# Nanobody substitutions against a rhodanese domain-containing protein

The target is a rhodanese domain-containing protein from Ferroplasmaceae.

Target sequence: MVYQIIPQELNEMLNNDDAVIIDVREPFEYEYGHIKNSILIPVFDIFNNPDLLKKYENKKIILVCSSGHRSLYAAKFLEENGYKNIFNLYNGIYGWEMQDYEIVND

Starting nanobody binder, numbered sequentially along the chain: EVQLVESGGGLVQPGGSLRLSCAASGFIDGIIASGWFRQAPGQEREFVAWILSFQDLTYYSDSAKGRFTISRDNAKNTVYLQMNSLKPEDTGVYFCAKLRWDESTGRFYRSWGQGTQVTVSS

Structure prediction before any mutation:
């Protein structure tokens, strides 16, 4: 089951070593700004090979994109492919920014 | 059950162009992405391009970038692959693929066409 989480919940998870943030946008979007410590894995790479995240299978996997739509389908796809503890950031990076949480471009 | 029919393949000289079409019929609800894959003799099927159904976001293999363009016409339930600057290495059978999400079953379904031959003669 994919869990929808809000920005406040994600912010609390940022200090948790058993969580990973996967940004499923395209490289140009990630370069403009992304959540600190997020890892870029474009949604189409996941559709082509869900095993890309196998090293994270025992972690809480939080998927993010701009509005939450691409990442929601990526999350559903990973769950069908055997991943547990899958989360989607509700309203994506847009929602994150609306709450004035940090965006980096490194 | 979705039926996918590719067309537009053929024989072309290096440097030429072809436009492939993939017409979908039958059960087409829930398609979230459409794409193209290709297979040369003795090789595994390889990714060429994807396009999302709900926004104009495209994704290309390294070999396709800059030469191929994927597009769609939702009114005709058709996806296209415009192939320019064709090379002998592009020779193969091109398959249309669709990824569908079914809300009622909570499952993804993948559908493939039967393929269309593209031959780029040297």
């Amino acid at each position: 089951m994919v869990y929808q989480i809000i920005p406040q919940e994600l912010n609390e998870m940022l200090n948790n070593d058993d969580a990973v943030i996967i940004d499923v946008r395209e490289p140009f979007e990630y370069e403009y700004g992304h959540i600190k410590n997020s890892i870029l894995i474009p949604v189409f790479d996941i559709f082509n090979n869900p095993d890309l995240l196998k090293k994270y299978e025992n972690k809480k996997i939080i998927l993010v994109c701009s509005s939450g739509h691409r990442s929601l389908y990526a999350a559903k796809f990973l769950e069908e492919n055997g991943y547990k503890n899958i989360f989607n950031l509700y309203n994506g990076i847009y929602g994150w920014e609306m709450q004035d949480y940090e965006i980096v471009n490194d | 059950e979705v039926q996918l029919v590719e067309s537009g393949g053929g024989l072309v000289q290096p440097g030429g162009s072809l436009r492939l079409s993939c017409a979908a019929s039958g059960f087409i609800d829930g398609i979230i992405a459409s794409g193209w894959f290709r297979q040369a003799p003795g090789q595994e099927r390889e990714f060429v391009a994807w396009i999302l159904s709900f926004q104009d976001l495209t994704y290309y293999s390294d070999s396709a970038k800059g030469r191929f363009t994927i597009s769609r016409d939702n009114a005709k339930n058709t996806v296209y692959l415009q192939m320019n600057s064709l090379k002998p290495e592009d020779t193969g059978v091109y398959f249309c693929a669709k990824l569908r999400w079914d809300e009622s079953t909570g499952r993804f379904y993948r559908s493939w066409g039967q393929g269309t031959q593209v031959t780029v003669s040297s």

All structures and binding effects described here come from computation, not measurement.

## A33S/F108M

Binder Ala33 in CDR1 only grazes target Phe44. Binder Phe108 in CDR3 rests against target Lys76, Phe77 and Glu80, with a backbone hydrogen bond to Glu80. Does A33S/F108M help or harm binding?

Result: It harms predicted binding greatly. No reliable bound structure emerges, so the new contacts are unknown. Flexible methionine may be a poor replacement for a flat ring, but the serine could also be responsible. The starting sequence remains the working design.

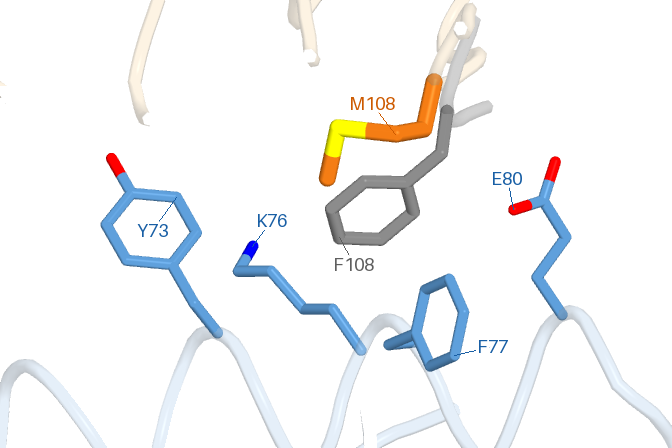
F108M is overlaid on the earlier design's pose near target Tyr73, Lys76, Phe77 and Glu80, with the old side chain gray, the new one orange and target residues blue. Only one of the repeated predictions is pictured each time, with dashes for its possible hydrogen bonds; only those that persist from model to model count as bonds in the text.

## F54Y/L99M

Binder Phe54 in CDR2 lies against target His69, Arg70 and Tyr73, while binder Leu99 in CDR3 meets target Phe47. Does F54Y/L99M do anything to binding?

Result: Yes, it is predicted to weaken it sharply. The candidate cannot be placed on the target with confidence. The added hydroxyl may be hard to accommodate, or methionine may fit less well than leucine. Neither substitution is kept.

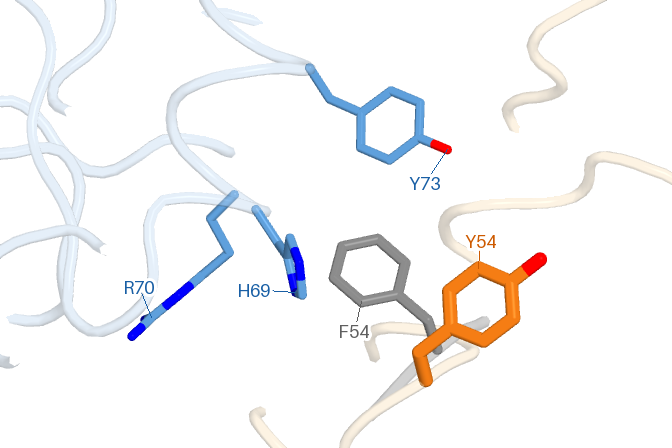
F54Y is shown with target His69, Arg70 and Tyr73.

## W101L/R110M

In the binder's CDR3, Trp101 contacts target Tyr73 and Lys76, and Arg110 brushes target Phe47 and Phe77. How would W101L/R110M change the interaction?

Result: It would be expected to weaken it. The bound arrangement is uncertain, though losing an aromatic face or a positive charge could plausibly matter. The working design stays as it is.

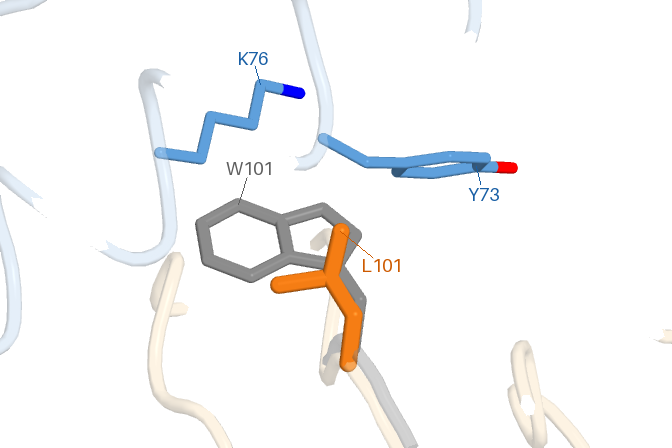
W101L is shown with target Tyr73 and Lys76.

## L57Y/W101F

Binder Leu57 in CDR2 touches target Glu26, Phe44 and Arg70, and binder Trp101 leans on target Tyr73 and Lys76. Does L57Y/W101F help or harm?

Result: It helps predicted binding, and this candidate becomes the working design. Tyr57 keeps the leucine's partners and also reaches target Val43, while Phe101 keeps those of the tryptophan. Elsewhere, binder Ala33 settles against target Phe44, and binder Tyr59 against target Pro42. A smaller ring at 101 or broader coverage at 57 may improve the fit, but their effects cannot be separated here.

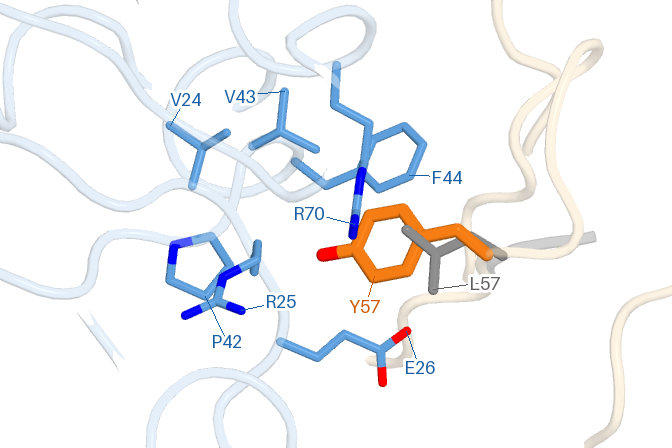
L57Y is shown with target residues including Glu26, Val43, Phe44 and Arg70.

## F54H/F101S

Binder Phe54 now contacts target His69 and Tyr73, and binder Phe101 contacts target Tyr73 and Lys76. Does F54H/F101S affect binding at all?

Result: Yes, computed binding is much weaker, and the candidate is set aside. There is no dependable structure to inspect. Both new side chains are smaller and more polar, which may deprive target Tyr73 of hydrophobic neighbours.

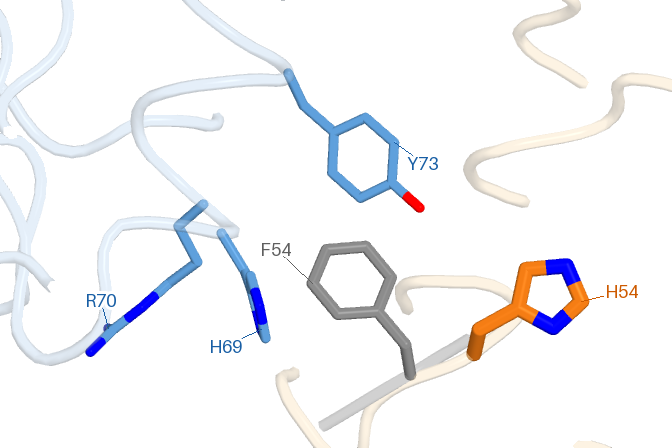
F54H is shown with target His69, Arg70 and Tyr73.

## Y59L/L99M

Binder Tyr59 in CDR2 lies across target Pro42, Phe44 and Asp45 and hydrogen bonds to Asp45. Binder Leu99 touches target Phe47. How would Y59L/L99M change the interaction?

Result: It would weaken it, according to the prediction. Leu59 retains only target Phe44, while Met99 keeps target Phe47 and adds Phe77. Leucine lacks tyrosine's reach and hydroxyl, and that loss may outweigh anything methionine gains. Neither substitution carries forward.

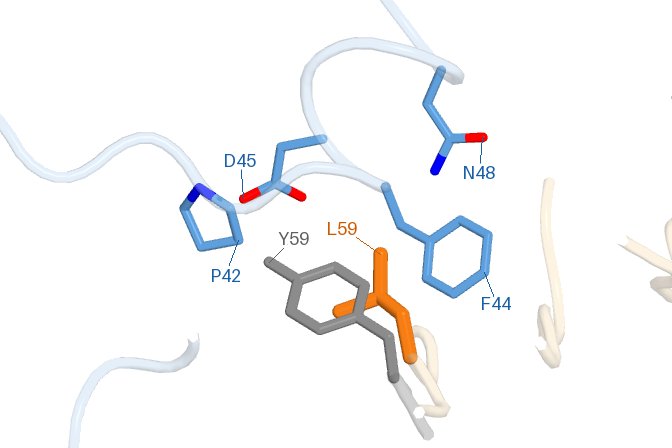
Y59L is shown with target Pro42, Phe44, Asp45 and Asn48.

## F54W/F101Y

Binder Phe54 and Phe101 both touch target Tyr73, with the former also meeting target His69 and the latter Lys76. Does F54W/F101Y help or harm binding?

Result: It helps in the prediction, and both substitutions enter the working design. Trp54 contacts target His69, Arg70 and Tyr73 and forms a hydrogen bond to His69. Tyr101 keeps the phenylalanine's partners. Tryptophan's wider ring and NH donor seem suited to this partly polar patch, although the tyrosine may share the credit.

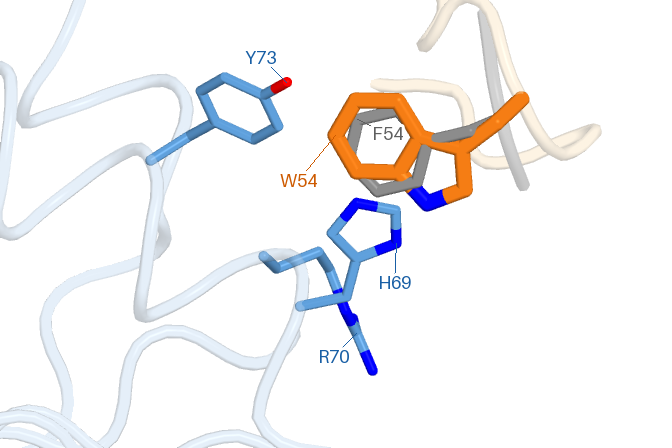
F54W is shown with target His69, Arg70 and Tyr73.

## Y57L/R107H

Binder Tyr57 contacts target Glu26, Val43, Phe44 and Arg70 and hydrogen bonds to the Glu26 backbone. Binder Arg107 in CDR3 scarcely reaches target Glu80. Does Y57L/R107H do anything to binding?

Result: Yes, it strengthens modelled binding, and this becomes the working design. Leu57 touches target Glu26, Phe44 and Arg70, and His107 only skims Glu80. Binder Tyr101 gains a hydrogen bond to target Lys76, while binder Ala33 eases away from target Phe44. Contacts at the substituted positions do not explain the gain, which may reflect a small shift in how the binder sits.

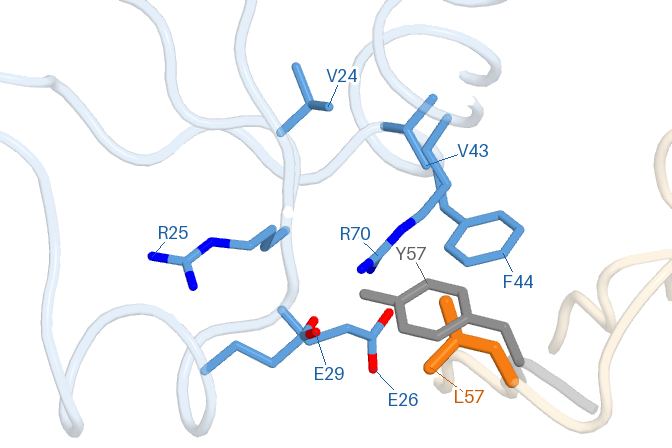
Y57L is shown with target residues including Glu26, Val43, Phe44 and Arg70.

## A33L/H107Y

Binder Ala33 makes only glancing contact with target Phe44, as binder His107 does with target Glu80. How would A33L/H107Y change the interaction?

Result: It would be expected to weaken it greatly. Leu33 presses against target Phe44 and Phe47, and Tyr107 against Glu80. However, binder Tyr59 loses target Pro42, binder Phe108 loses target Tyr73, and binder Tyr101 loses its hydrogen bond to target Lys76. The added bulk may displace other parts of the interface. The working design is unchanged.

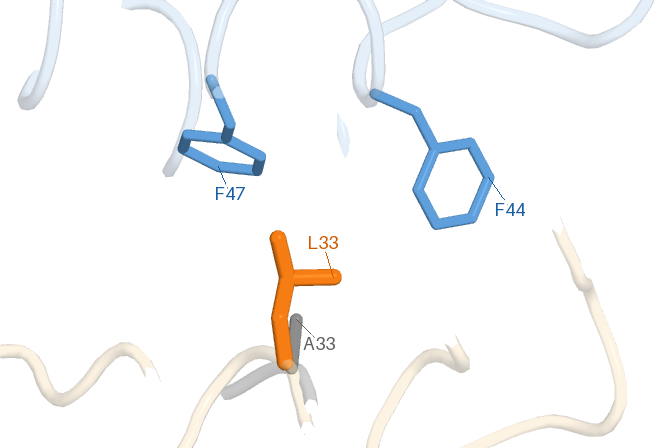
A33L is shown with target Phe44 and Phe47.

## L99V/R110E

Binder Leu99 rests on target Phe47, and binder Arg110 now hydrogen bonds to that residue's backbone. Does L99V/R110E help or harm?

Result: It harms predicted binding severely and is not adopted. No trustworthy complex is obtained. Valine may be too short to reach the ring, and glutamate both reverses arginine's charge and removes its side-chain hydrogen bond donors.

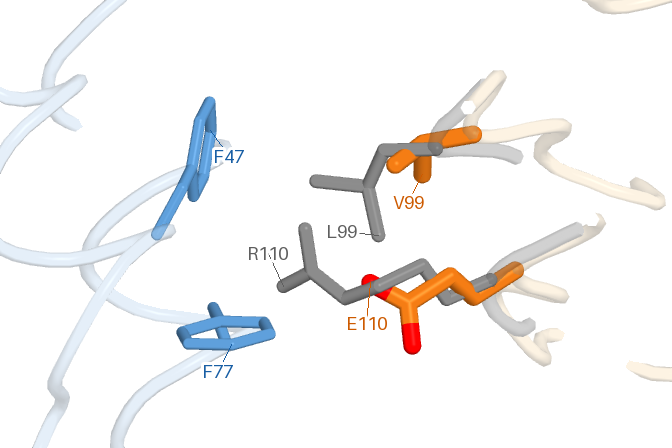
L99V/R110E is overlaid on the earlier design's pose near target Phe47 and Phe77.

## Y101W/R110I

Binder Tyr101 lies against target Tyr73 and Lys76, hydrogen bonding to the lysine. Binder Arg110 bonds to the backbone of target Phe47. Does Y101W/R110I affect binding at all?

Result: Yes, predicted binding falls steeply, and the working design stands. The candidate's placement is unresolved. Removing the tyrosine hydroxyl and arginine's polar tip probably sacrifices their hydrogen bonds.

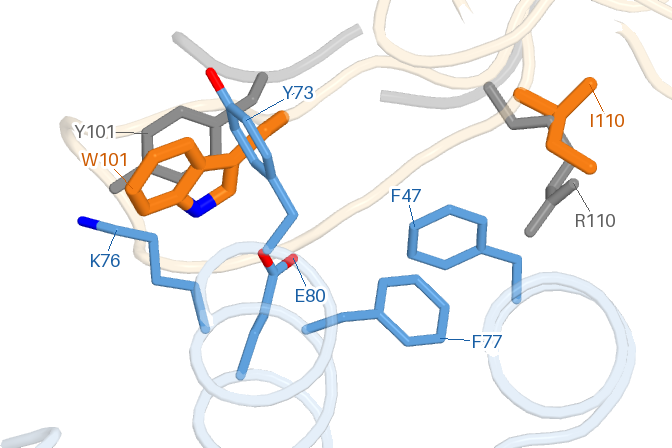
Y101W/R110I is overlaid on the earlier design's pose near target Phe47, Tyr73, Lys76, Phe77 and Glu80.

## W54L/Y59L

Binder Trp54 covers target His69, Arg70 and Tyr73, and binder Tyr59 covers target Glu26, Pro42, Phe44 and Asp45. They hydrogen bond to His69 and Asp45, respectively. How would W54L/Y59L change the interaction?

Result: It would weaken it greatly in the prediction, so neither substitution is kept. No convincing binding geometry appears. Leucine is hydrophobic but has neither a ring nor a polar group, suggesting that at least one of these sites needs more than a greasy side chain.

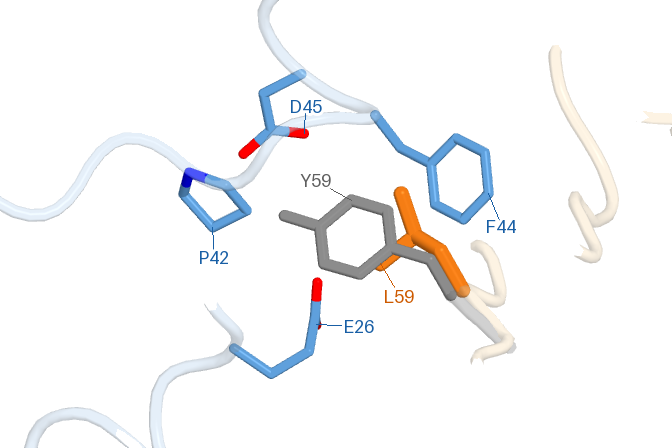
Y59L is shown with target Glu26, Pro42, Phe44 and Asp45.

## A33D/Y101K

Binder Ala33 sits just within reach of target Phe44. Binder Tyr101 touches target Tyr73 and Lys76 and hydrogen bonds to the latter. Does A33D/Y101K help or harm binding?

Result: It does great harm to computed binding, and the candidate is dropped. Without a reliable structure, the cause is conjecture: aspartate may bury a charge beside target Phe44, and the new lysine may repel target Lys76.

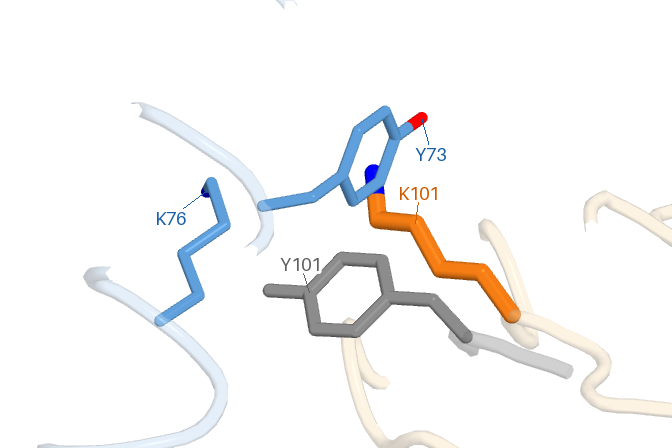
Y101K is overlaid on the earlier design's pose near target Tyr73 and Lys76.

## F108W/R110V

Binder Phe108 nestles among target Tyr73, Lys76, Phe77 and Glu80, its backbone bonding to Glu80. Binder Arg110 hydrogen bonds to the backbone of target Phe47. Does F108W/R110V do anything to binding?

Result: Yes, it is predicted to weaken it sharply, leaving the working design in place. The new contacts cannot be assigned with confidence. Valine lacks arginine's reach and polarity, which may explain the loss, though the larger ring could contribute in this pairing.

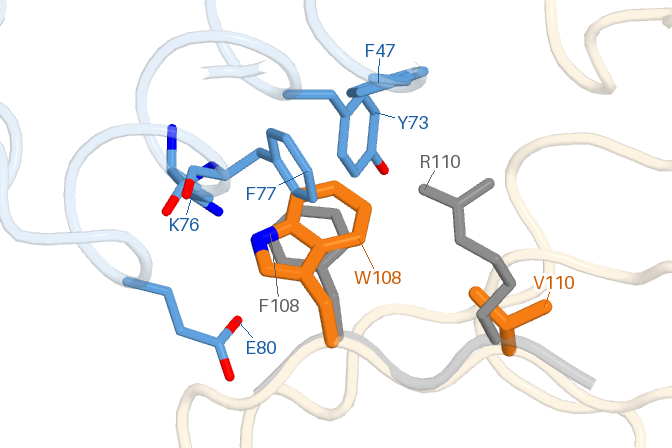
F108W/R110V is shown with target Phe47, Tyr73, Lys76, Phe77 and Glu80.

## W54F/Y101W

Binder Trp54 contacts target His69, Arg70 and Tyr73, and binder Tyr101 contacts target Tyr73 and Lys76. How would W54F/Y101W, which restores the starting residues at both positions, change the interaction?

Result: It would be expected to weaken it greatly. Phe54 and Trp101 touch the same target residues, but without the hydrogen bonds to His69 and Lys76. This suggests that well-placed polar groups matter beyond aromatic contact alone. The working design keeps Trp54 and Tyr101.

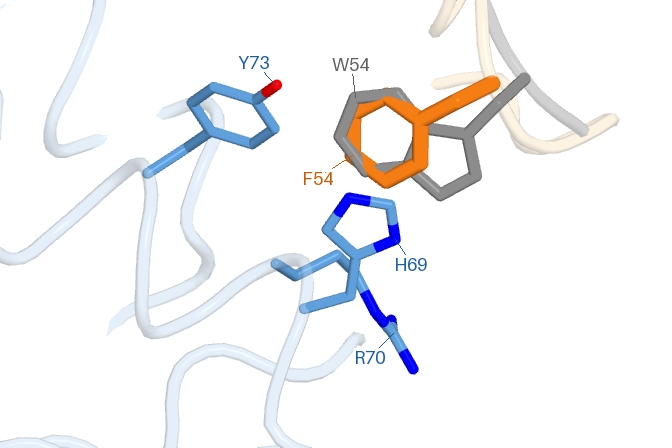
W54F is shown with target His69, Arg70 and Tyr73.

## E103D/F108Y

Binder Glu103 in CDR3 lightly brushes target Tyr73. Binder Phe108 meets target Tyr73, Lys76, Phe77 and Glu80. Does E103D/F108Y help or harm?

Result: It harms modelled binding severely and is not carried forward. Asp103 grazes target Lys76. Tyr108 trades packing against target Tyr73 for a hydrogen bond to its backbone and keeps its other contacts. Binder His107 now touches and hydrogen bonds to target Glu80, while binder Tyr101 loses its bond to target Lys76. These mixed changes do not readily explain so large a loss.

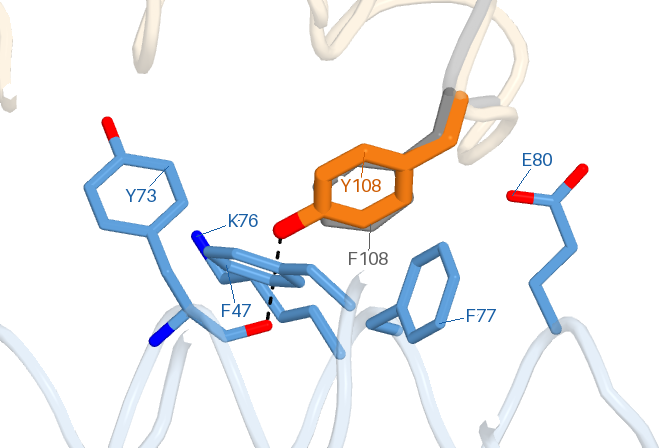
F108Y is shown with target Phe47, Tyr73, Lys76, Phe77 and Glu80.

## Y59R/F108W

Binder Tyr59 spans target Glu26, Pro42, Phe44 and Asp45, while binder Phe108 sits against target Tyr73, Lys76, Phe77 and Glu80. Does Y59R/F108W affect binding at all?

Result: Not really, it is predicted to be about neutral, and the working design is retained. Arg59 forms salt bridges with target Glu26 and Asp45 and still touches Pro42 and Phe44. Trp108 adds contact with target Phe47 and hydrogen bonds to the Lys76 backbone instead of Glu80. Binder Ala33 gains target Phe47 and binder His107 bonds to target Glu80, but binder Tyr101 loses its bond to target Lys76. The gains and losses may cancel.

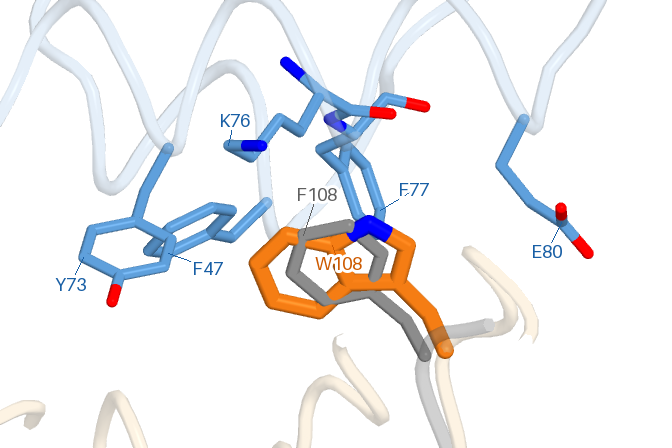
F108W is shown with target Phe47, Tyr73, Lys76, Phe77 and Glu80.

## The final design: F54W/W101Y/R107H

The best design overall is the candidate produced by Y57L/R107H, with predicted binding far better than that of the starting nanobody. Because position 57 returns to leucine, its net substitutions are F54W/W101Y/R107H.

Final sequence: EVQLVESGGGLVQPGGSLRLSCAASGFIDGIIASGWFRQAPGQEREFVAWILSWQDLTYYSDSAKGRFTISRDNAKNTVYLQMNSLKPEDTGVYFCAKLRYDESTGHFYRSWGQGTQVTVSS

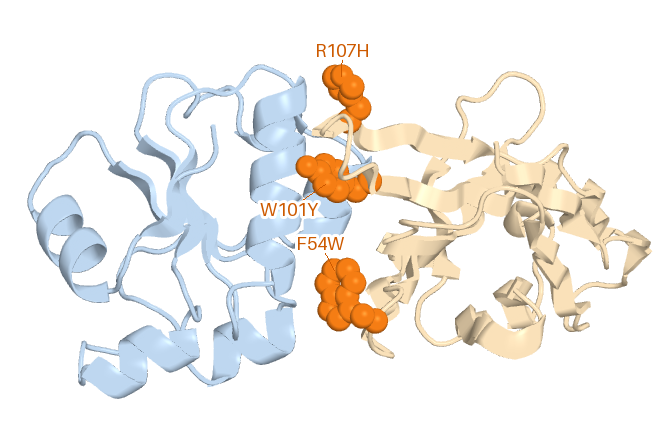
The whole final complex is shown with the target pale blue, the binder pale orange and the side chains that differ from the start as orange spheres.

## What this target wants from a binder

The predictions favor hydrophobic coverage of target Phe44, Phe47, Tyr73 and Phe77, supported by hydrogen bonds. The clearest preference is for aromatic side chains with suitably placed polar groups: binder Trp54 at target His69, together with binder Tyr101 at target Lys76.

Binder position 59 appears to want a long side chain that can bond to target Asp45, and position 108 a ring beside target Phe77. Tyr59 with Phe108 serves, and Arg59 with Trp108 does about as well. Binder Leu99 and Arg110 are favored at target Phe47, and binder Leu57 suffices beside target Phe44. Binder Ile32, Trp50, Leu52 and framework Phe47 also line the interface, but alternatives there are untested.

The predictions disfavor candidates that enlarge binder Ala33, replace Leu99 or Arg110, put leucine at 59, or remove the ring at 101. Because the substitutions come in pairs, each of these preferences is an inference. Extra contacts alone are a poor guide, and the predictions favor a binder that keeps its CDR2 and CDR3 contacts in place together.